# Nanobody changes against a peptidase S9 protein

The target is peptidase S9 prolyl oligopeptidase catalytic domain-containing protein: MSSRPSFIVSVYPVVTMTDETIVHNRSRTALLGRHRKDTSLRRKLSMELDIPSDMPPVFLVNCLDDPTVDYRNSVVMDYALTESGIPHKYIQFPTGGHGFGASSPQADWFPLFLDWFESLTASGSGE

The starting nanobody, numbered sequentially along its chain: QVQLVESGGGLVQAGGSLRLSCAASGFTDRLIELRWYRQAPGKEREWVAAIVAASGVTYYADSVKGRFTISRDNAKNTVYLQMNSLKPEDTAVYYCNVERVGEGFRIEEYWGQGTQVTVSA

Co-folded model of the target and the binder:
Amino acid sequence: MSSRPSFIVSVYPVVTMTDETIVHNRSRTALLGRHRKDTSLRRKLSMELDIPSDMPPVFLVNCLDDPTVDYRNSVVMDYALTESGIPHKYIQFPTGGHGFGASSPQADWFPLFLDWFESLTASGSGE
Amino acid sequence: QVQLVESGGGLVQAGGSLRLSCAASGFTDRLIELRWYRQAPGKEREWVAAIVAASGVTYYADSVKGRFTISRDNAKNTVYLQMNSLKPEDTAVYYCNVERVGEGFRIEEYWGQGTQVTVSA
Repeated sequence: MSSRPSFIVSVYPVVTMTDETIVHNRSRTALLGRHRKDTSLRRKLSMELDIPSDMPPVFLVNCLDDPTVDYRNSVVMDYALTESGIPHKYIQFPTGGHGFGASSPQADWFPLFLDWFESLTASGSGE
Repeated sequence: QVQLVESGGGLVQAGGSLRLSCAASGFTDRLIELRWYRQAPGKEREWVAAIVAASGVTYYADSVKGRFTISRDNAKNTVYLQMNSLKPEDTAVYYCNVERVGEGFRIEEYWGQGTQVTVSA
């Protein structure tokens, strides 16, 4: 089975491990464990600081009112993807919290994902 | 690196209107939120309104909802606060505030010098 997906769907991601103003502490503690104060490891595991040039296209979604993961994680990721030249779409919903789908119908990203995915496959070469 | 200059403050009678402007210069890309705060004498600075740069979504403090409108002119790098139905309680120094993704993708925050709004009874 291929280890490289054709696209990525990223829903309210925890992105930075370094920026204390927006980091999700529980995720950082779970990821780094006893190394959680290691600044080099924090940097290596911060997605915004190391975007692979061959990253597949990304559909990025979050809610501005998310009480669990600061929405700025997605904003940082959006700019990092843009700077690295990765095709992507970023959708910010005004409300919906940390629960999408049936529990948050005001943040139903799936139809928007389908529209984006169709536009991505129809263009083929990034029109 | 971002410089913010507020203008449009002044003296106005209760029930009147004012429009504040905040001209931004320097590195005005990579914006997250643009905001207005205010500080009345002897009180802590309080948030008034915000506009999210990417989506244009606006938020307001309960005390100003329905009376104040934040807006943005991207071509002029200017943020506005239209203040209608002003009350003496709105008397304060109003500050422009910008949040940006800076060097190294770090969150940076910038403040203007403030503009005085005085609402007389």

Nothing here is measured: structures and effects on binding are all computed.

## Around target Y71 and L64

What does I32V/V52I do to the nanobody? It gives a predicted gain and becomes the baseline. In CDR1, V32 keeps target Y71 and R72 and adds V75, while I52 in CDR2 still rests against target L64. The hydrophobic fit may improve at either site, though some contacts elsewhere are lost.

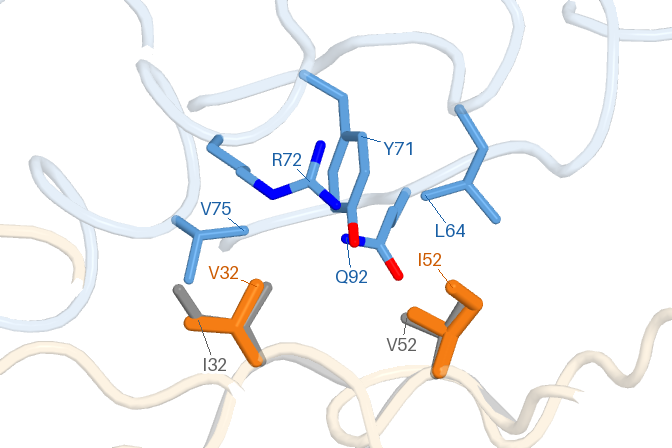
I32V/V52I near target L64, Y71, R72 and V75, with old side chains gray, new ones orange and target residues blue. Here and below, any dashes link polar atoms that lie close in one sampled model; the text follows the consensus of the predictions, so the two can differ.

## The CDR3 edge

How does E103R/G104R/R106G fare? The calculation disfavors it, so the baseline stays. Binder position 103 has no stable contact either way, R104 approaches the likewise positive target R43, and G106 loses a hydrogen bond to the target T18 backbone. Either of the last two effects could contribute.

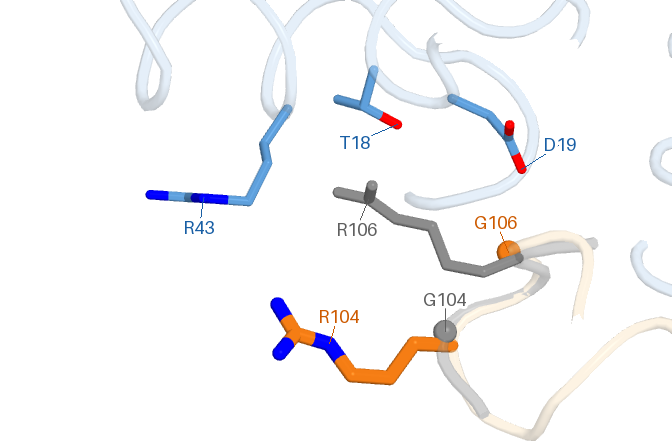
R106G and G104R with target T18, D19 and R43.

## Between target Y79 and Q92

What follows from S55T/V57T/Y59V/V101T? A large predicted loss, and the mutant is dropped. It cannot be placed reliably, so only the old contacts offer clues. Binder V57 lies against target L64 and P94, and binder V101 against target V76 and Y79; threonine's hydroxyl may suit these largely nonpolar surfaces poorly.

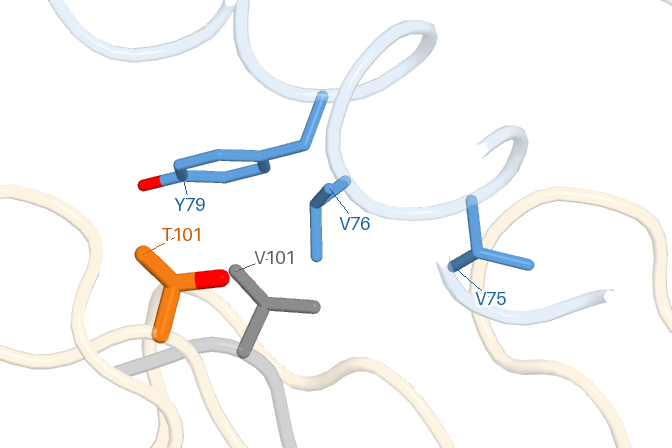
V101T with target V75, V76 and Y79.

And R30H/V32F/V101I/R106H? This mutant is strongly disfavored by the calculation and set aside, its placement uncertain. Histidine probably cannot maintain binder R30's salt bridge to target E83, and phenylalanine may crowd target Y71, R72 and V75.

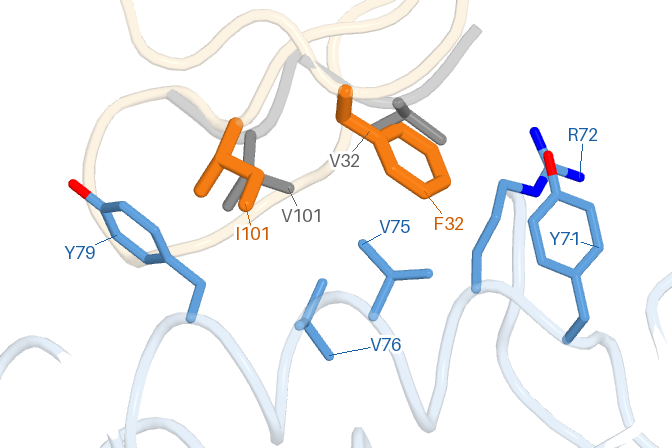
V32F and V101I with target Y71, R72, V75, V76 and Y79.

What is the effect of L31I/A54L/G104R? It is predicted to be beneficial and is carried forward. Where binder A54 only grazes target Q92, L54 settles against both Y90 and Q92. That packing plausibly outweighs the loss of two links, binder L31's backbone hydrogen bond to target Y79 and binder E33's salt bridge to target R72. R104 again sits near target R43, and no change can be credited alone.

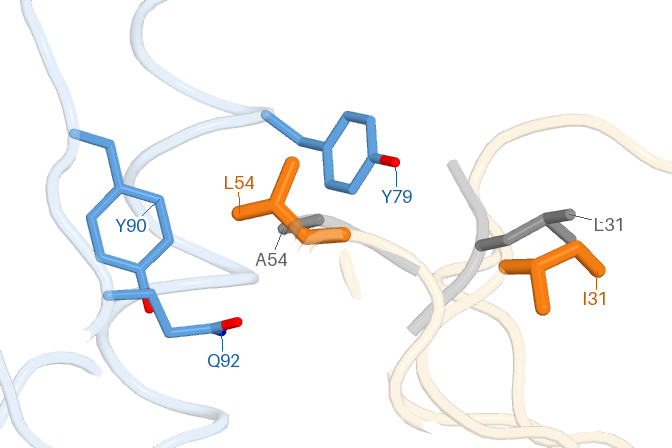
A54L and L31I with target Y79, Y90 and Q92.

How does I31A/I52E/E99V/F105L compare with this baseline? The predicted loss is large, no dependable arrangement emerges, and nothing is kept. I52E puts a charge where the binder meets hydrophobic target L64, and E99V removes a salt bridge to target R72. F105L gives up a ring spanning target E48, Y79, A80 and E83. Their shares cannot be separated.

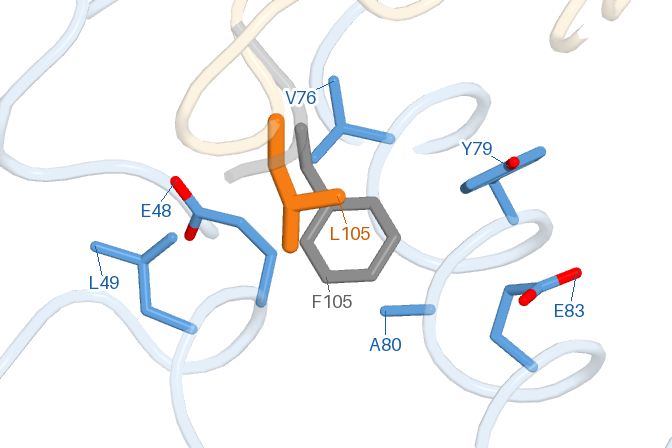
F105L with target E48, Y79, A80 and E83.

What about R30K/V32W/S55T/R106N? It is predicted to be highly deleterious and is discarded. Its new contacts are uncertain. K30 keeps a positive charge and T55 a hydroxyl, so one suspect is tryptophan's bulk where valine fits against target Y71, R72 and V75.

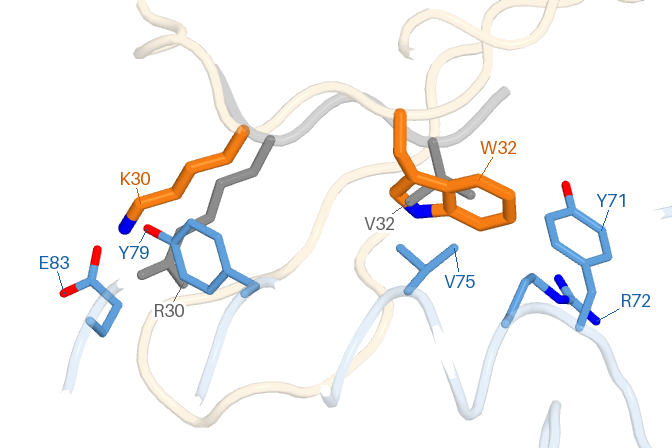
V32W and R30K with target Y71, R72, V75, Y79 and E83.

## From target D19 to E83

Where does I31T/Y59M/R106P lead? To a predicted loss, leaving the baseline in place. All three original residues touch the target only lightly. M59 loses its marginal contact with target L64 and P94, and binder I107 leaves target T21, perhaps because the neighboring proline constrains CDR3.

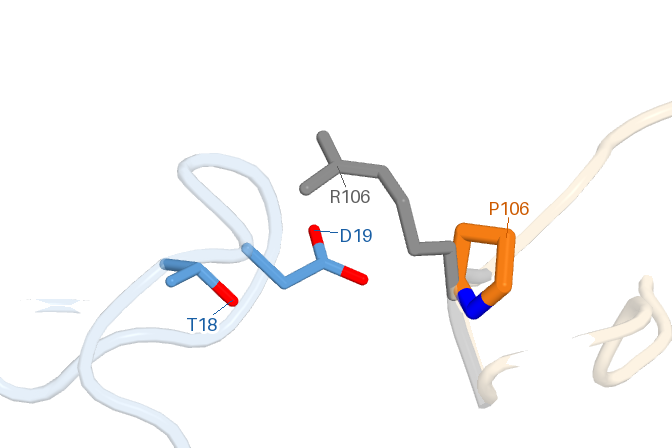
R106P with target T18 and D19.

How does the calculation treat S55I/V57R/E99G/F105L? It strongly disfavors the mutant, which is dropped without a trustworthy placement. The changes remove the hydroxyl bonded to target Q92, the acid paired with target R72 and the ring against target Y79. They also introduce a charge beside target L64 and P94. Any of these might matter.

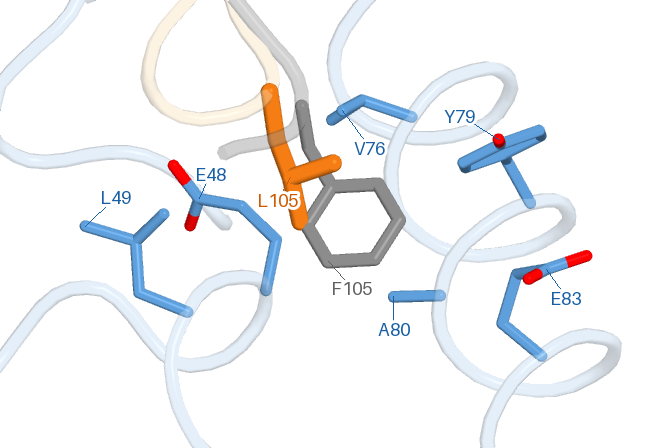
F105L with target E48, V76, Y79, A80 and E83.

## CDR1 and the helix bearing target R72

What happens with V32I/L54R? The pair is predicted to be neutral, so the baseline stands. R54 retains packing with target Y90 and Q92, adding a salt bridge to target D78 and a hydrogen bond to the Y90 backbone. I32 keeps valine's partners, but binder I107 loses target R72. The effects may cancel, or each may be small.

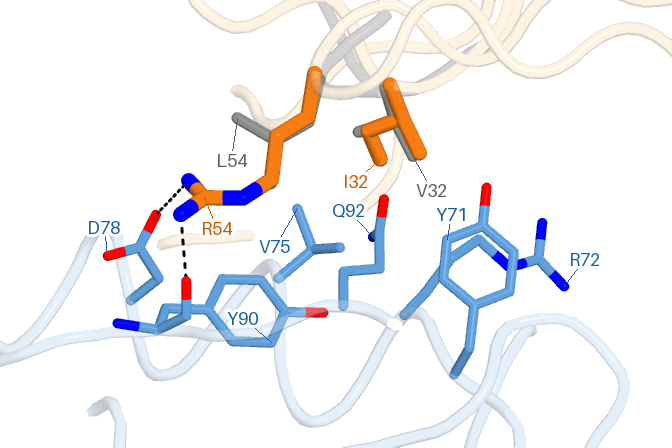
V32I/L54R with target Y71, R72, D78, Y90 and Q92.

What does T28I/I31G/V32I/V57T bring? A predicted loss, so it is not adopted. Binder position 28 stays out of steady contact, and G31 recovers the backbone hydrogen bond to target Y79. However, I32 loses target V75, T57 loses target L64 and only skims P94, and binder I107 leaves target T21 and R72. Thinner packing is a likely cause.

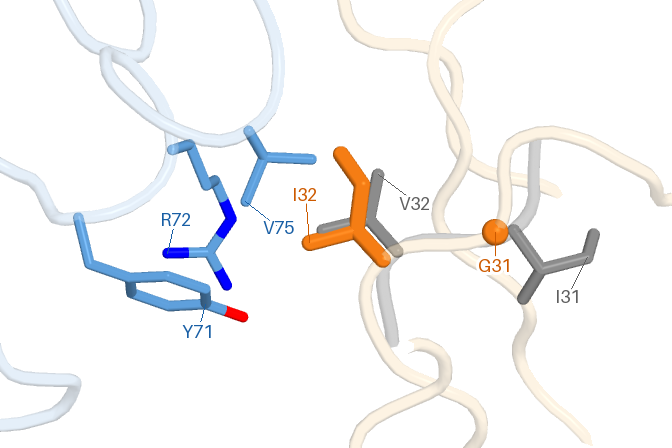
V32I and I31G with target Y71, R72 and V75.

How does V32I/R104G turn out? It is disfavored by the calculation and left behind. Although glycine removes the positive charge near target R43, I32 loses target V75, and binder I107 again parts from target T21 and R72. The lost packing may count for more than any relief of repulsion.

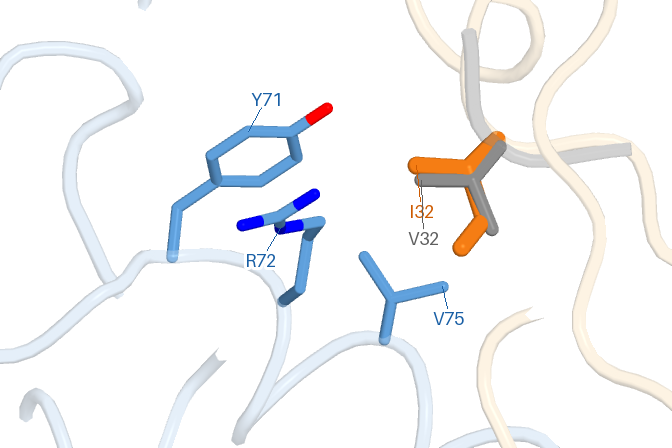
V32I with target Y71, R72 and V75.

## The CDR3 and CDR2 surfaces

What results from E33I/V57Y/R104L/F105I? A large predicted loss keeps the baseline unchanged. I33 cannot make glutamate's hydrogen bond to target Y71. I105 touches target E48 and V76 but surrenders Y79, A80 and E83. Since Y57 preserves contact with target L64 and P94, the two isoleucines are likelier causes, though R104L may contribute.

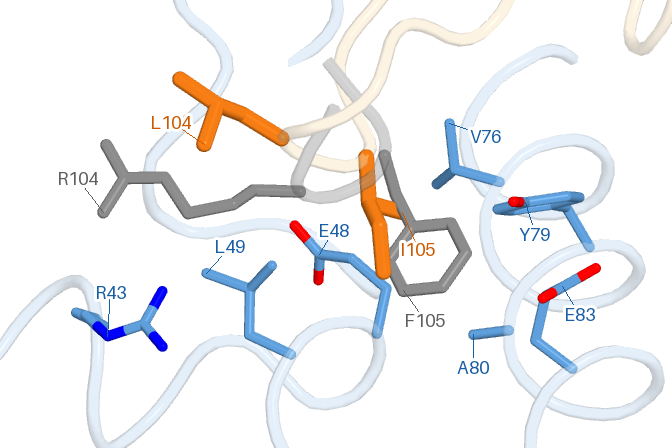
F105I and R104L with target R43, E48, V76, Y79, A80 and E83.

And V32I/R100P/V101I/E109D? It is predicted to be strongly deleterious, has no reliable docked arrangement and is dropped. Binder R100 and E109 have no stable target contacts to lose, so contacts explain little. Proline may distort CDR3, or the isoleucines may crowd the target helix.

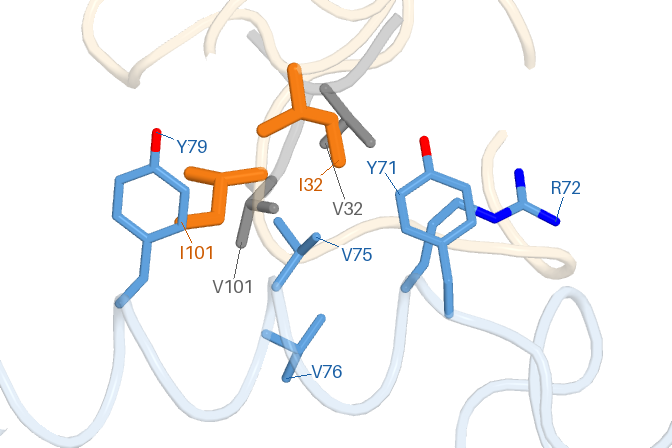
V32I and V101I laid onto the baseline's pose, with target Y71, R72, V75, V76 and Y79.

What does S55T/V57Y/T58I/E99K do? The calculation favors it, and it becomes the baseline. Y57 offers target L64 and P94 a broader surface than valine, which may help. Yet T55 loses the hydrogen bond to target Q92, I58 makes no lasting contact, and K99 lies against target R72 with a like charge in place of a salt bridge. The contacts do not fully explain this result.

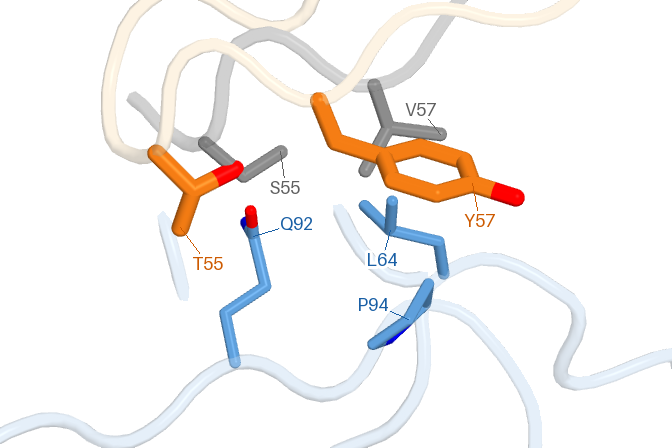
V57Y and S55T with target L64, Q92 and P94.

How does F105R/I107T fare? It is predicted to be deleterious and is not kept. R105 gains a salt bridge to target E83 and a hydrogen bond to the target E48 backbone, but loses Y79. T107 adds a hydrogen bond to target D19 but loses V76, and binder K99 leaves target R72. The polar links apparently fail to repay the lost nonpolar packing.

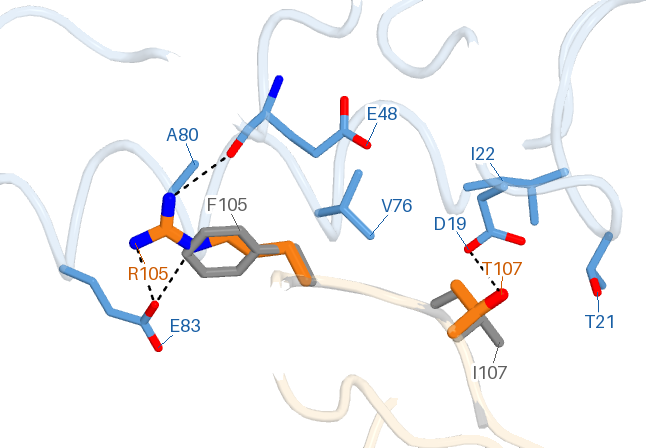
F105R/I107T with target D19, I22, E48, V76 and E83.

## The whole interface

The best design, a large predicted gain over the start, carries L31I/I32V/V52I/A54L/S55T/V57Y/T58I/E99K/G104R: QVQLVESGGGLVQAGGSLRLSCAASGFTDRIVELRWYRQAPGKEREWVAAIIALTGYIYYADSVKGRFTISRDNAKNTVYLQMNSLKPEDTAVYYCNVKRVGERFRIEEYWGQGTQVTVSA

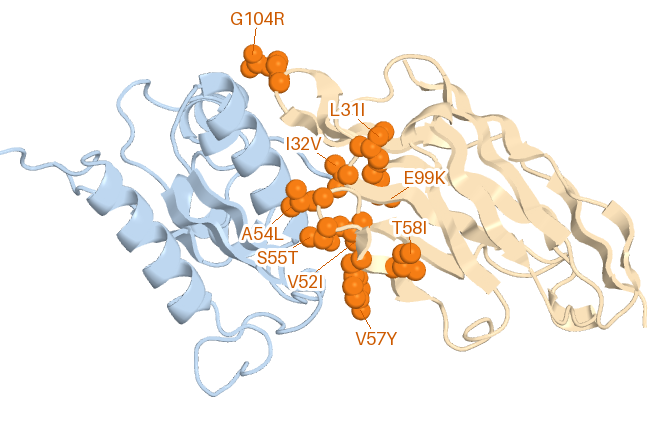
The final complex, with the target pale blue, the binder pale orange and side chains that differ from the start as orange spheres.

Every mutant combines changes, so preferences at single positions are inferences. Along the target helix, the predictions favor nonpolar binder side chains: compact V32 against Y71 and V75, V101 against V76 and Y79, and aromatic F105 across Y79, A80, E83 and nearby E48. Binder I107 covers target I22, R72 and V76 while its backbone bonds to D19. In CDR2, they favor larger hydrophobic residues, with I52 and Y57 on target L64, Y57 also on P94, and L54 on target Y90 and Q92.

The favored designs also retain binder R30, paired with target E83, and binder E33, which in the best design bonds to target Y71 and R72. Like charges are tolerated at binder 99 and 104. The predictions weigh against combinations that put an aromatic ring at binder 32, proline in CDR3 or polar groups at the hydrophobic contacts of 52, 57, 101 and 107, and against those that replace F105.